Fitting a nanobody to an ester cyclase

A surface rich in hydrophobic side chains poses a problem of shape: a binder has to cover them without leaving gaps or crowding them, while accommodating the charged groups nearby. Here that surface lies mostly on the strands of an ester cyclase from Sphingobacteriaceae, and the binder is a nanobody. The structures and binding effects below are plausible, but all are computed and none is measured.

Target sequence: MPDLQFKIDFIVASENQVASRLIFHCTPKAEFKGIPVNGRKVLFAEHVFYKLLDDKISEVSLLIDTDAIRAQISQ

Starting nanobody: QVQLVESGGGLVQAGGSLRLSCAASGAEFIILRWTWFRQAPGKEREFVAAVFFNSDSATYLPSVKGRFTISRDNAKNTVYLQMSSLKPEDTAVYYCGGLVLPLGGFPTLYKYWGQGTQVTVSS

Predicted complex (target, then binder):
Amino acid sequence: MPDLQFKIDFIVASENQVASRLIFHCTPKAEFKGIPVNGRKVLFAEHVFYKLLDDKISEVSLLIDTDAIRAQISQ
Amino acid sequence: QVQLVESGGGLVQAGGSLRLSCAASGAEFIILRWTWFRQAPGKEREFVAAVFFNSDSATYLPSVKGRFTISRDNAKNTVYLQMSSLKPEDTAVYYCGGLVLPLGGFPTLYKYWGQGTQVTVSS
Repeated sequence: MPDLQFKIDFIVASENQVASRLIFHCTPKAEFKGIPVNGRKVLFAEHVFYKLLDDKISEVSLLIDTDAIRAQISQ
Repeated sequence: QVQLVESGGGLVQAGGSLRLSCAASGAEFIILRWTWFRQAPGKEREFVAAVFFNSDSATYLPSVKGRFTISRDNAKNTVYLQMSSLKPEDTAVYYCGGLVLPLGGFPTLYKYWGQGTQVTVSS
């Protein structure tokens, strides 16, 4: 999704880690994390944790608030 | 995309001072860490200083500690390197680097570098 935008709710950076809570308001086309969104616009948080080693990203760990997405498409 | 542009380089006598600036521009982004590197002809690129957007604590190459000061202005997306007590061995092209989170697309971190600014310290 090249036009996808998100906003930073919270972000902290240190020598070897970055931790963030990002807010997405977007339109996934079909299935997203096992949820049949099917082009509906949804608002959800994503927590993204990055580990850094020698100026490179060594790990990315993320959690997506899929419960918020399910609640929106059930309406 | 993010572009980093350095300025403030030039020719200076030993013992003199220079202030380098690096401004970031582009689509919506946040710079999480600013880094200065330098490269003398025929040498490997060398770390000089770094600072995080959320802390005033900085890290320095031991040979410049006490002589160089890195600072940043988050509102202007700009980092500075105040260089004092300059020595001929500080002669190099100085590059600024940024660890960037672009606020569009998949949320991944990118590293960007500028084209550099020449610092020449005469004896």

Numbering runs sequentially along each chain, not by an antibody scheme. Every mutation is in the nanobody, and each step is compared with the reference, the best design so far, beginning with the starting sequence.

Q: In CDR3, P107 rests against target F6, L22 and F24, with a backbone hydrogen bond to target Y50, while K111 forms a salt bridge and a hydrogen bond with target D55. What follows from P to I at position 107 and K to A at position 111?

A: Predicted binding is much weaker, and no reliable pose emerges. Losing proline's rigidity, lysine's charge or both could be responsible.

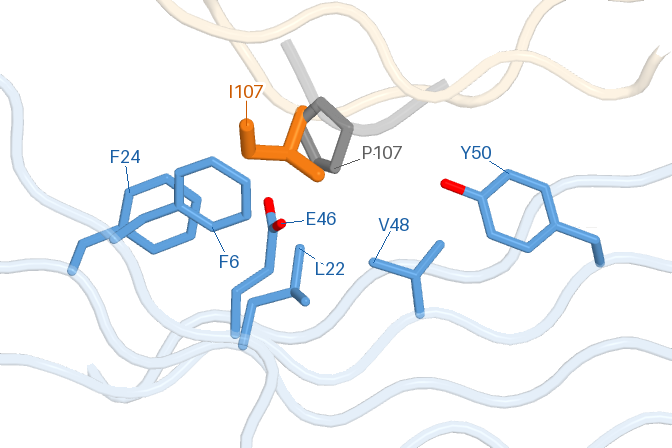
P to I at position 107 near target F6, L22, F24 and Y50, with the old side chain gray, the new one orange and target residues blue. The close-ups each come from a single predicted structure, whose polar contacts are dashed; the discussion ignores those that don't recur across predictions.

Q: E28 in CDR1 only grazes target Q5, and F53 in CDR2 lies on target I11 and A13. What about E to L at position 28 with F to Y at position 53?

A: The pair is predicted to boost binding and becomes the reference. L28 reaches target F6, while Y53 keeps the old ring's partners. The pose shifts, bringing binder I30 onto target I11 and binder L99 onto target D55. Leucine probably suits this nonpolar patch better than glutamate, though neither mutation is tested alone.

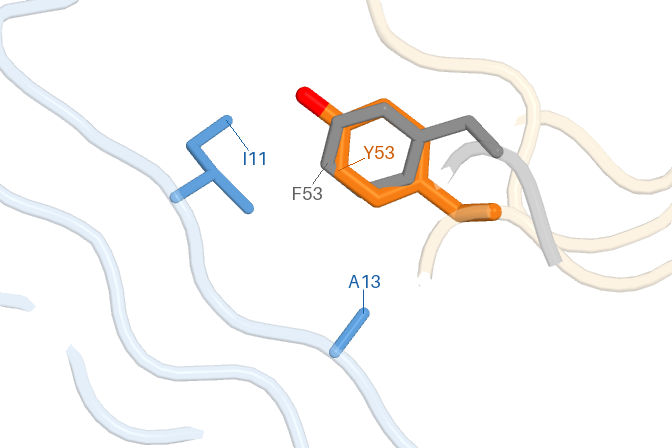
F to Y at position 53 beside target I11 and A13.

Q: L32 in CDR1 touches target V18, and L109 in CDR3 lies along target D55, K56 and I57. How do L to F at position 32 and L to R at position 109 fare?

A: They are predicted to diminish binding sharply, leaving the nanobody's placement uncertain. The ring may be too bulky, or arginine's charge poorly suited to the target's lysine and isoleucine.

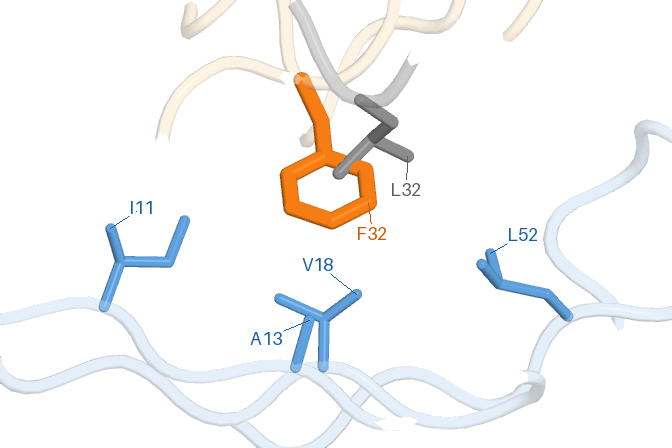
L to F at position 32 among target I11, A13, V18 and L52.

Q: In CDR3, L99 meets target D55, and L101 meets target V18 and Y50. What happens with L to Y at both positions 99 and 101?

A: Predicted binding is far weaker, with no dependable model of the complex. Two larger, flat side chains may not fit where the leucines sit.

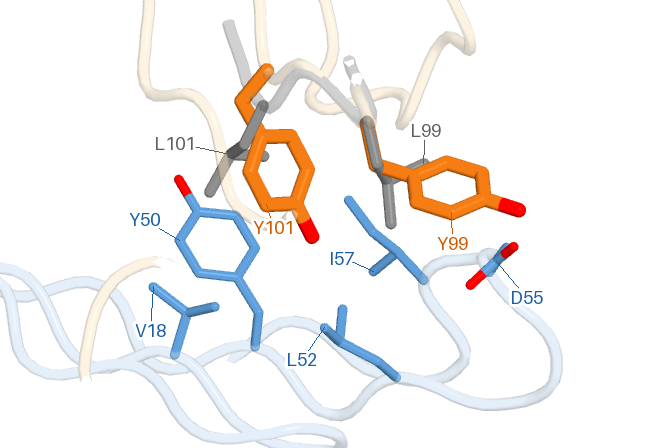
L to Y at positions 99 and 101, overlaid on the reference pose near target V18, Y50 and D55.

Q: Y53 covers target I11 and A13, while L103 in CDR3 nestles among target I8, I11 and L22. What comes of Y to I at position 53 and L to G at position 103?

A: Together they greatly diminish predicted binding, and the pose is unresolved. Glycine removes a hydrophobic side chain and isoleucine replaces a broad ring, so either could leave target surface uncovered.

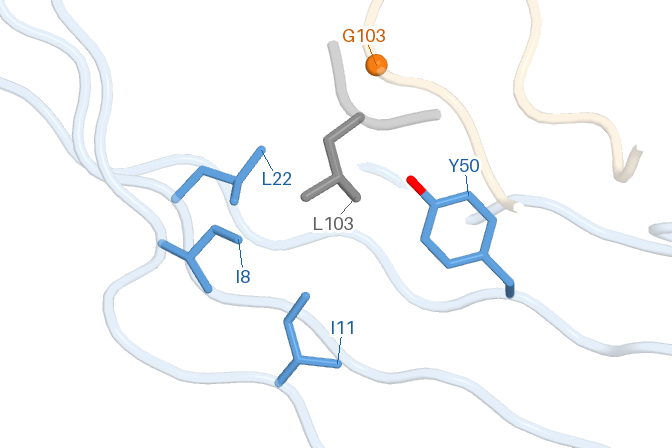
L to G at position 103, overlaid on the reference pose near target I8, I11 and L22.

Q: R33 in CDR1 makes a salt bridge with target D55, and T108 in CDR3 brushes target I57. What is the effect of R to W at position 33 and T to V at position 108?

A: Much weaker binding is predicted, without a trustworthy pose. Tryptophan cannot replace the charge pair, which seems a likelier cause than exchanging threonine for the similarly sized valine.

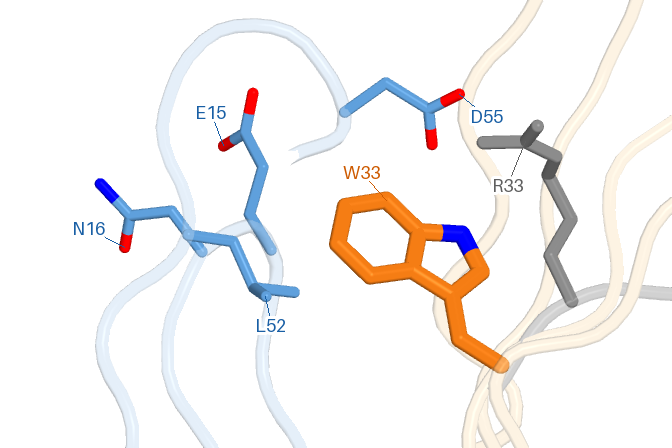
R to W at position 33 near target E15, N16, L52 and D55.

Q: In CDR2, F52 leans on target E15, and Y53 on target I11 and A13. How does the design respond to F to L at position 52 and Y to A at position 53?

A: Predicted binding becomes far weaker, and no clear docking arrangement appears. Removing two adjacent rings probably costs this loop much of its packing surface.

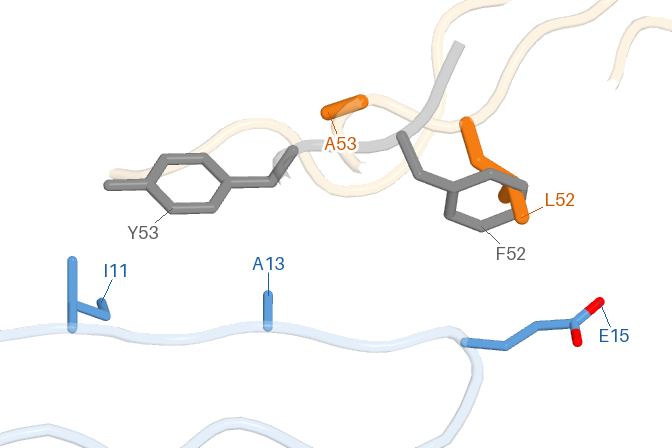
F to L at position 52 and Y to A at position 53, with target I11, A13 and E15.

Q: Y53 contacts target I11 and A13, and in the current pose P107 sits against target V60. What about Y to S at position 53 with P to I at position 107?

A: This step is predicted to diminish binding greatly, and its contacts cannot be assigned with confidence. Each nonaromatic replacement at position 53 accompanies a loss, suggesting that the ring matters, but isoleucine at position 107 also recurs in losing pairs.

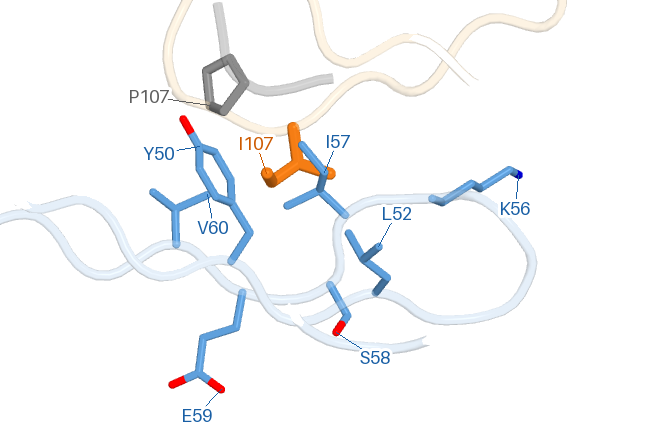
P to I at position 107, overlaid on the reference pose near target Y50, I57 and V60.

Q: I30 in CDR1 touches target I11, and L101 touches target V18 and Y50. What follows from I to L at position 30 and L to G at position 101?

A: Predicted binding is much weaker, with no settled pose. Deleting the side chain at position 101 is the more drastic change, although altered branching at position 30 may contribute.

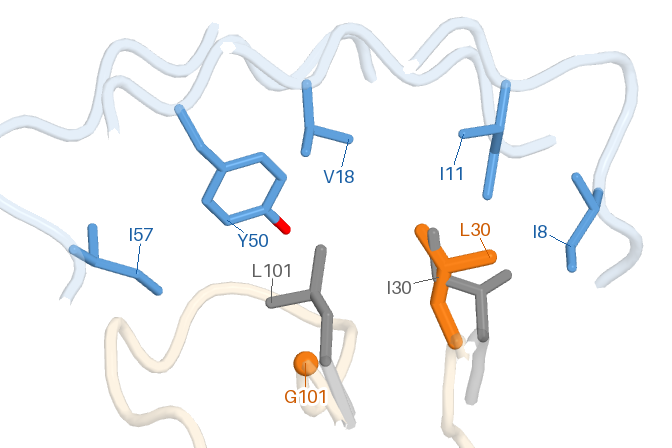
I to L at position 30 and L to G at position 101, overlaid on the reference pose near target I11, V18 and Y50.

Q: F52 rests on target E15, and P107 on target V60. How do F to Y at position 52 and P to T at position 107 fare?

A: Predicted binding is stronger, and both mutations enter the reference. Their own contacts do not explain it: Y52 has no consistent partner, and T107 only skims target I57 and V60. The benefit may be indirect, since binder A27 gains target F6 and binder L28 gains target L22 and F24, although binder L32 leaves target V18.

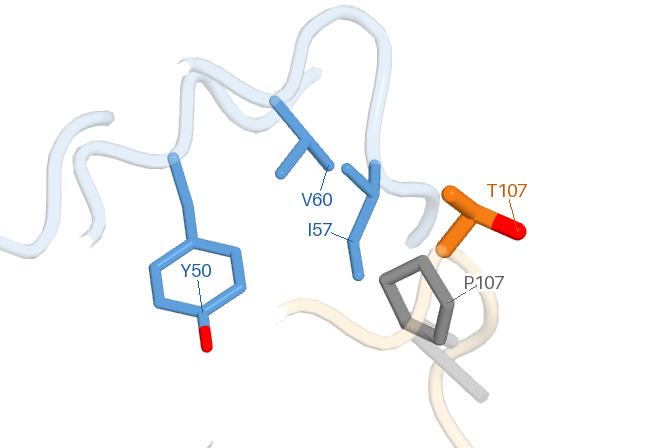
P to T at position 107 beside target Y50, I57 and V60.

Q: L99 lies against target D55, and T107 lightly touches target I57 and V60. What happens with L to Y at position 99 and T to Y at position 107?

A: Binding is predicted to be far weaker, and the complex has no reliable geometry. Tyrosine at position 99 again appears in a losing pair, but either ring could crowd the interface.

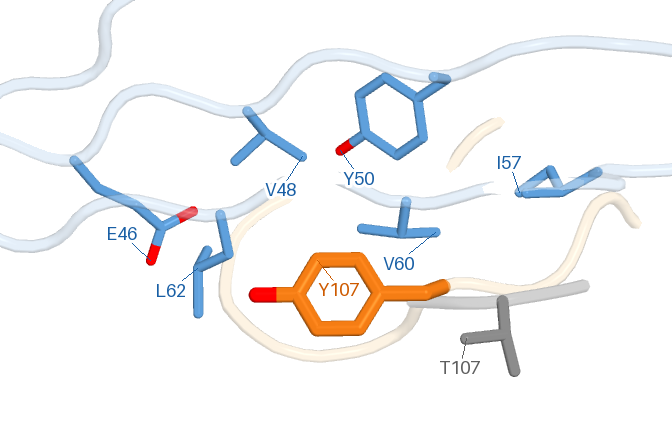
T to Y at position 107 near target V48, Y50, I57 and V60.

Q: G104 and G105 in CDR3 both hydrogen bond through their backbones to target Y50. What comes of G to V at position 104 and G to P at position 105?

A: The mutations are predicted to diminish binding. V104 finds target F6, but P105 makes no lasting contact, both hydrogen bonds vanish, and binder A27 and L28 lose their recently gained contacts. The loop may need glycine's flexibility to turn its backbone toward target Y50.

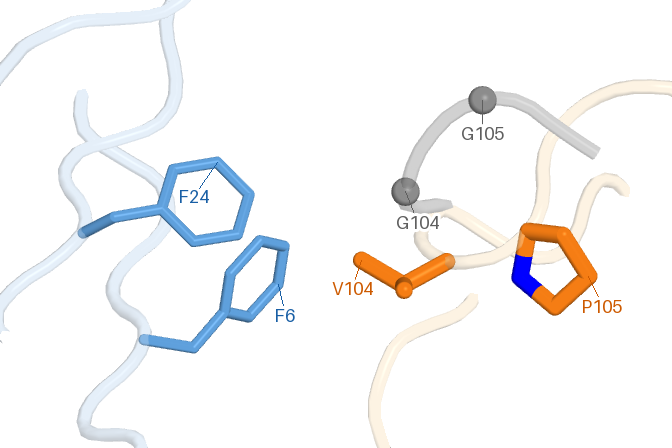
G to V at position 104 and G to P at position 105 near target F6 and F24, with the reference overlaid on the new pose.

Q: G105 has that backbone bond to target Y50, and T108 grazes target I57. What is the effect of G to E at position 105 and T to E at position 108?

A: Predicted binding is weaker. E105 forms a salt bridge with target K33 and touches target L62, but sits near the like charge of target E46 and loses the backbone bond. E108 still only grazes target I57, and binder A27 and L28 again lose contacts. Repulsion and lost packing may outweigh the new charge pair.

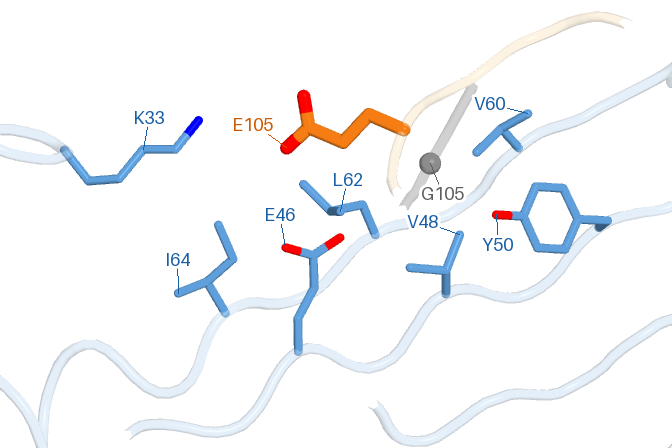
G to E at position 105 among target K33, E46, Y50 and L62.

Q: L99 contacts target D55, and L103 contacts target I8, I11 and L22. What about L to I at position 99 with L to F at position 103?

A: The pair greatly diminishes predicted binding, and no convincing pose is found. Both side chains remain hydrophobic, so the trouble probably lies in branching or size.

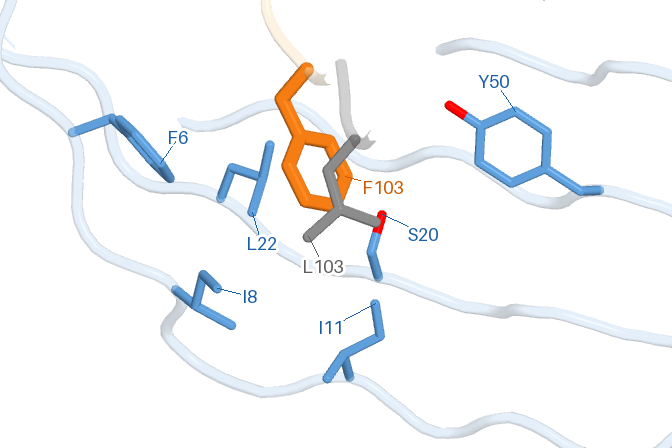
L to F at position 103 among target F6, I8, I11 and L22.

Q: R33 pairs its charge with target D55, and L99 presses against the same residue. What follows from R to P at position 33 and L to F at position 99?

A: Much weaker binding is predicted, with the placement left in doubt. Proline removes the charge and may distort the backbone, while phenylalanine adds bulk beside the aspartate.

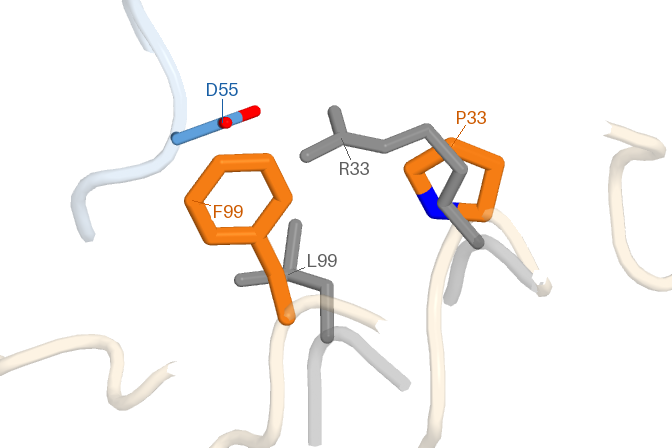
R to P at position 33 and L to F at position 99, overlaid on the reference pose beside target D55.

Q: L103 sits among target I8, I11 and L22, while F106 in CDR3 only brushes target Y50, I57 and V60. How do L to V at position 103 and F to G at position 106 fare?

A: They are predicted to boost binding, and this design becomes the reference. The pose shifts: V103 meets target F6, L22 and F24, and G106 has no regular partner. Binder I30 gains target F6 and I8, binder L28 trades target L22 and F24 for L4, and binder A27 leaves target F6. A smaller, more flexible CDR3 may let both loops settle better, though the two mutations cannot be separated.

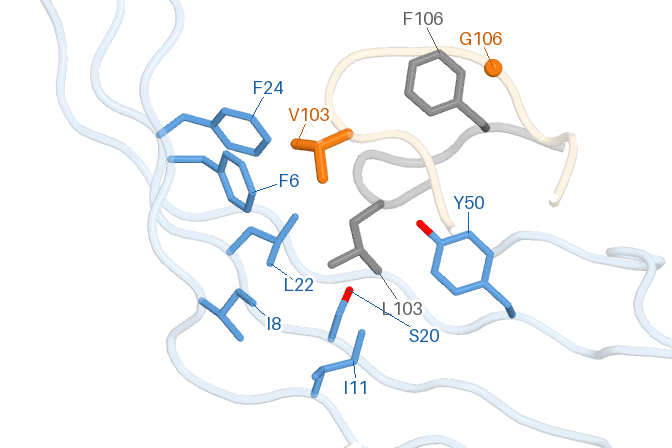
L to V at position 103 and F to G at position 106, with target F6, L22, F24 and Y50.

Q: N54 in CDR2 skims target I11 and V12, and Y110 in CDR3 has no persistent target contact. What happens with N to D at position 54 and Y to K at position 110?

A: Predicted binding is essentially unchanged, so the reference stays. D54 lies against target I11 and V12 and hydrogen bonds to the backbone of target A13. Binder Y52 bonds to the backbone of target E15, while binder L32 loses target A13. The cost of taking water from aspartate may offset the gains.

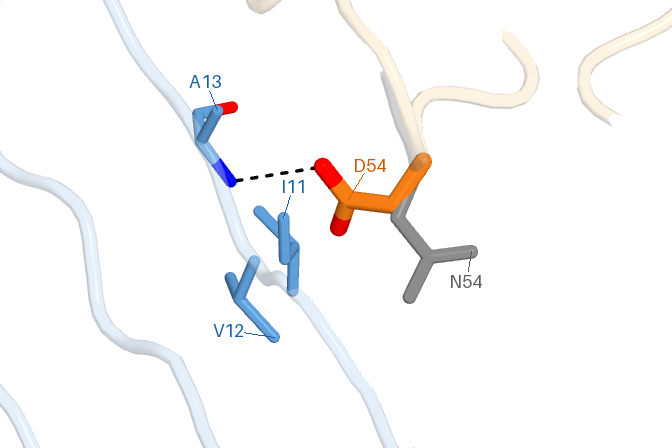
N to D at position 54 beside target I11, V12 and A13.

Q: L32 touches target A13 and V18, and N54 just reaches target I11 and V12. What comes of L to V at position 32 and N to D at position 54?

A: Predicted binding is weaker. D54 makes the same contacts as in the previous step, but V32 reaches only target V18. CDR3 contacts also rearrange, with binder L99 leaving target D55 and binder L101 leaving target Y50. Since D54 also occurs in a neutral pair, the shorter valine is the likelier cause.

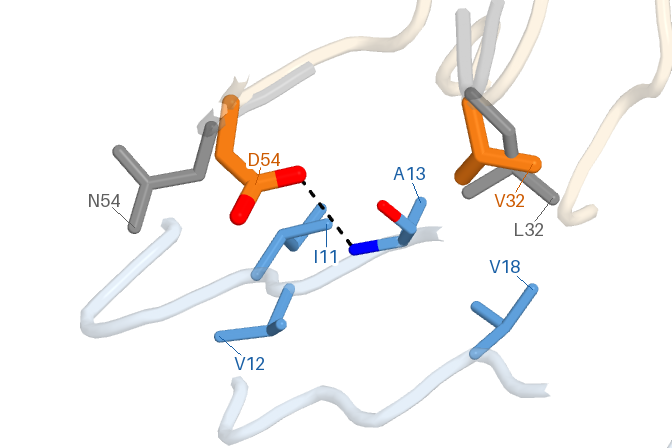
L to V at position 32 and N to D at position 54, with target I11, V12, A13 and V18.

The best design overall carries the new residues L28, Y52, Y53, V103, G106 and T107. Its predicted binding is far stronger than that of the starting nanobody, and its interface is modelled with moderate confidence.

Final nanobody: QVQLVESGGGLVQAGGSLRLSCAASGALFIILRWTWFRQAPGKEREFVAAVYYNSDSATYLPSVKGRFTISRDNAKNTVYLQMSSLKPEDTAVYYCGGLVLPVGGGTTLYKYWGQGTQVTVSS

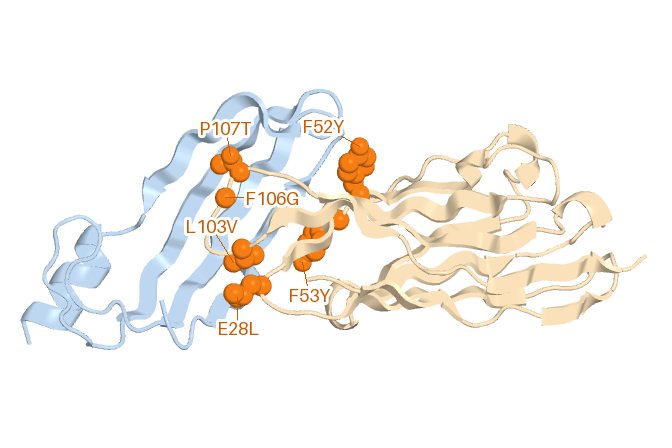
The whole final complex, with the target pale blue, the nanobody pale orange and the side chains that differ from the start as orange spheres.

The predictions favor medium-sized aliphatic side chains over the target's hydrophobic strands. Binder L28, I30 and V103 together cover target L4, F6, I8, I11, L22 and F24, while binder L32, L101 and L109 cover target A13, V18, Y50, L52 and I57. They also favor aromatic rings at binder positions 52 and 53, and the positive charges of binder R33 and K111 around target D55, with leucine at position 99 alongside. In CDR3, glycines at positions 104 to 106 followed by threonine appear to suit the fit.

Because the mutations come in pairs, the cautions are inferences. The predictions argue against rings at binder positions 32, 99, 101, 103 and 107, against shortening binder L32 or reducing positions 101 and 103 to glycine, and against removing the charges that meet target D55 or adding an acid beside target E46.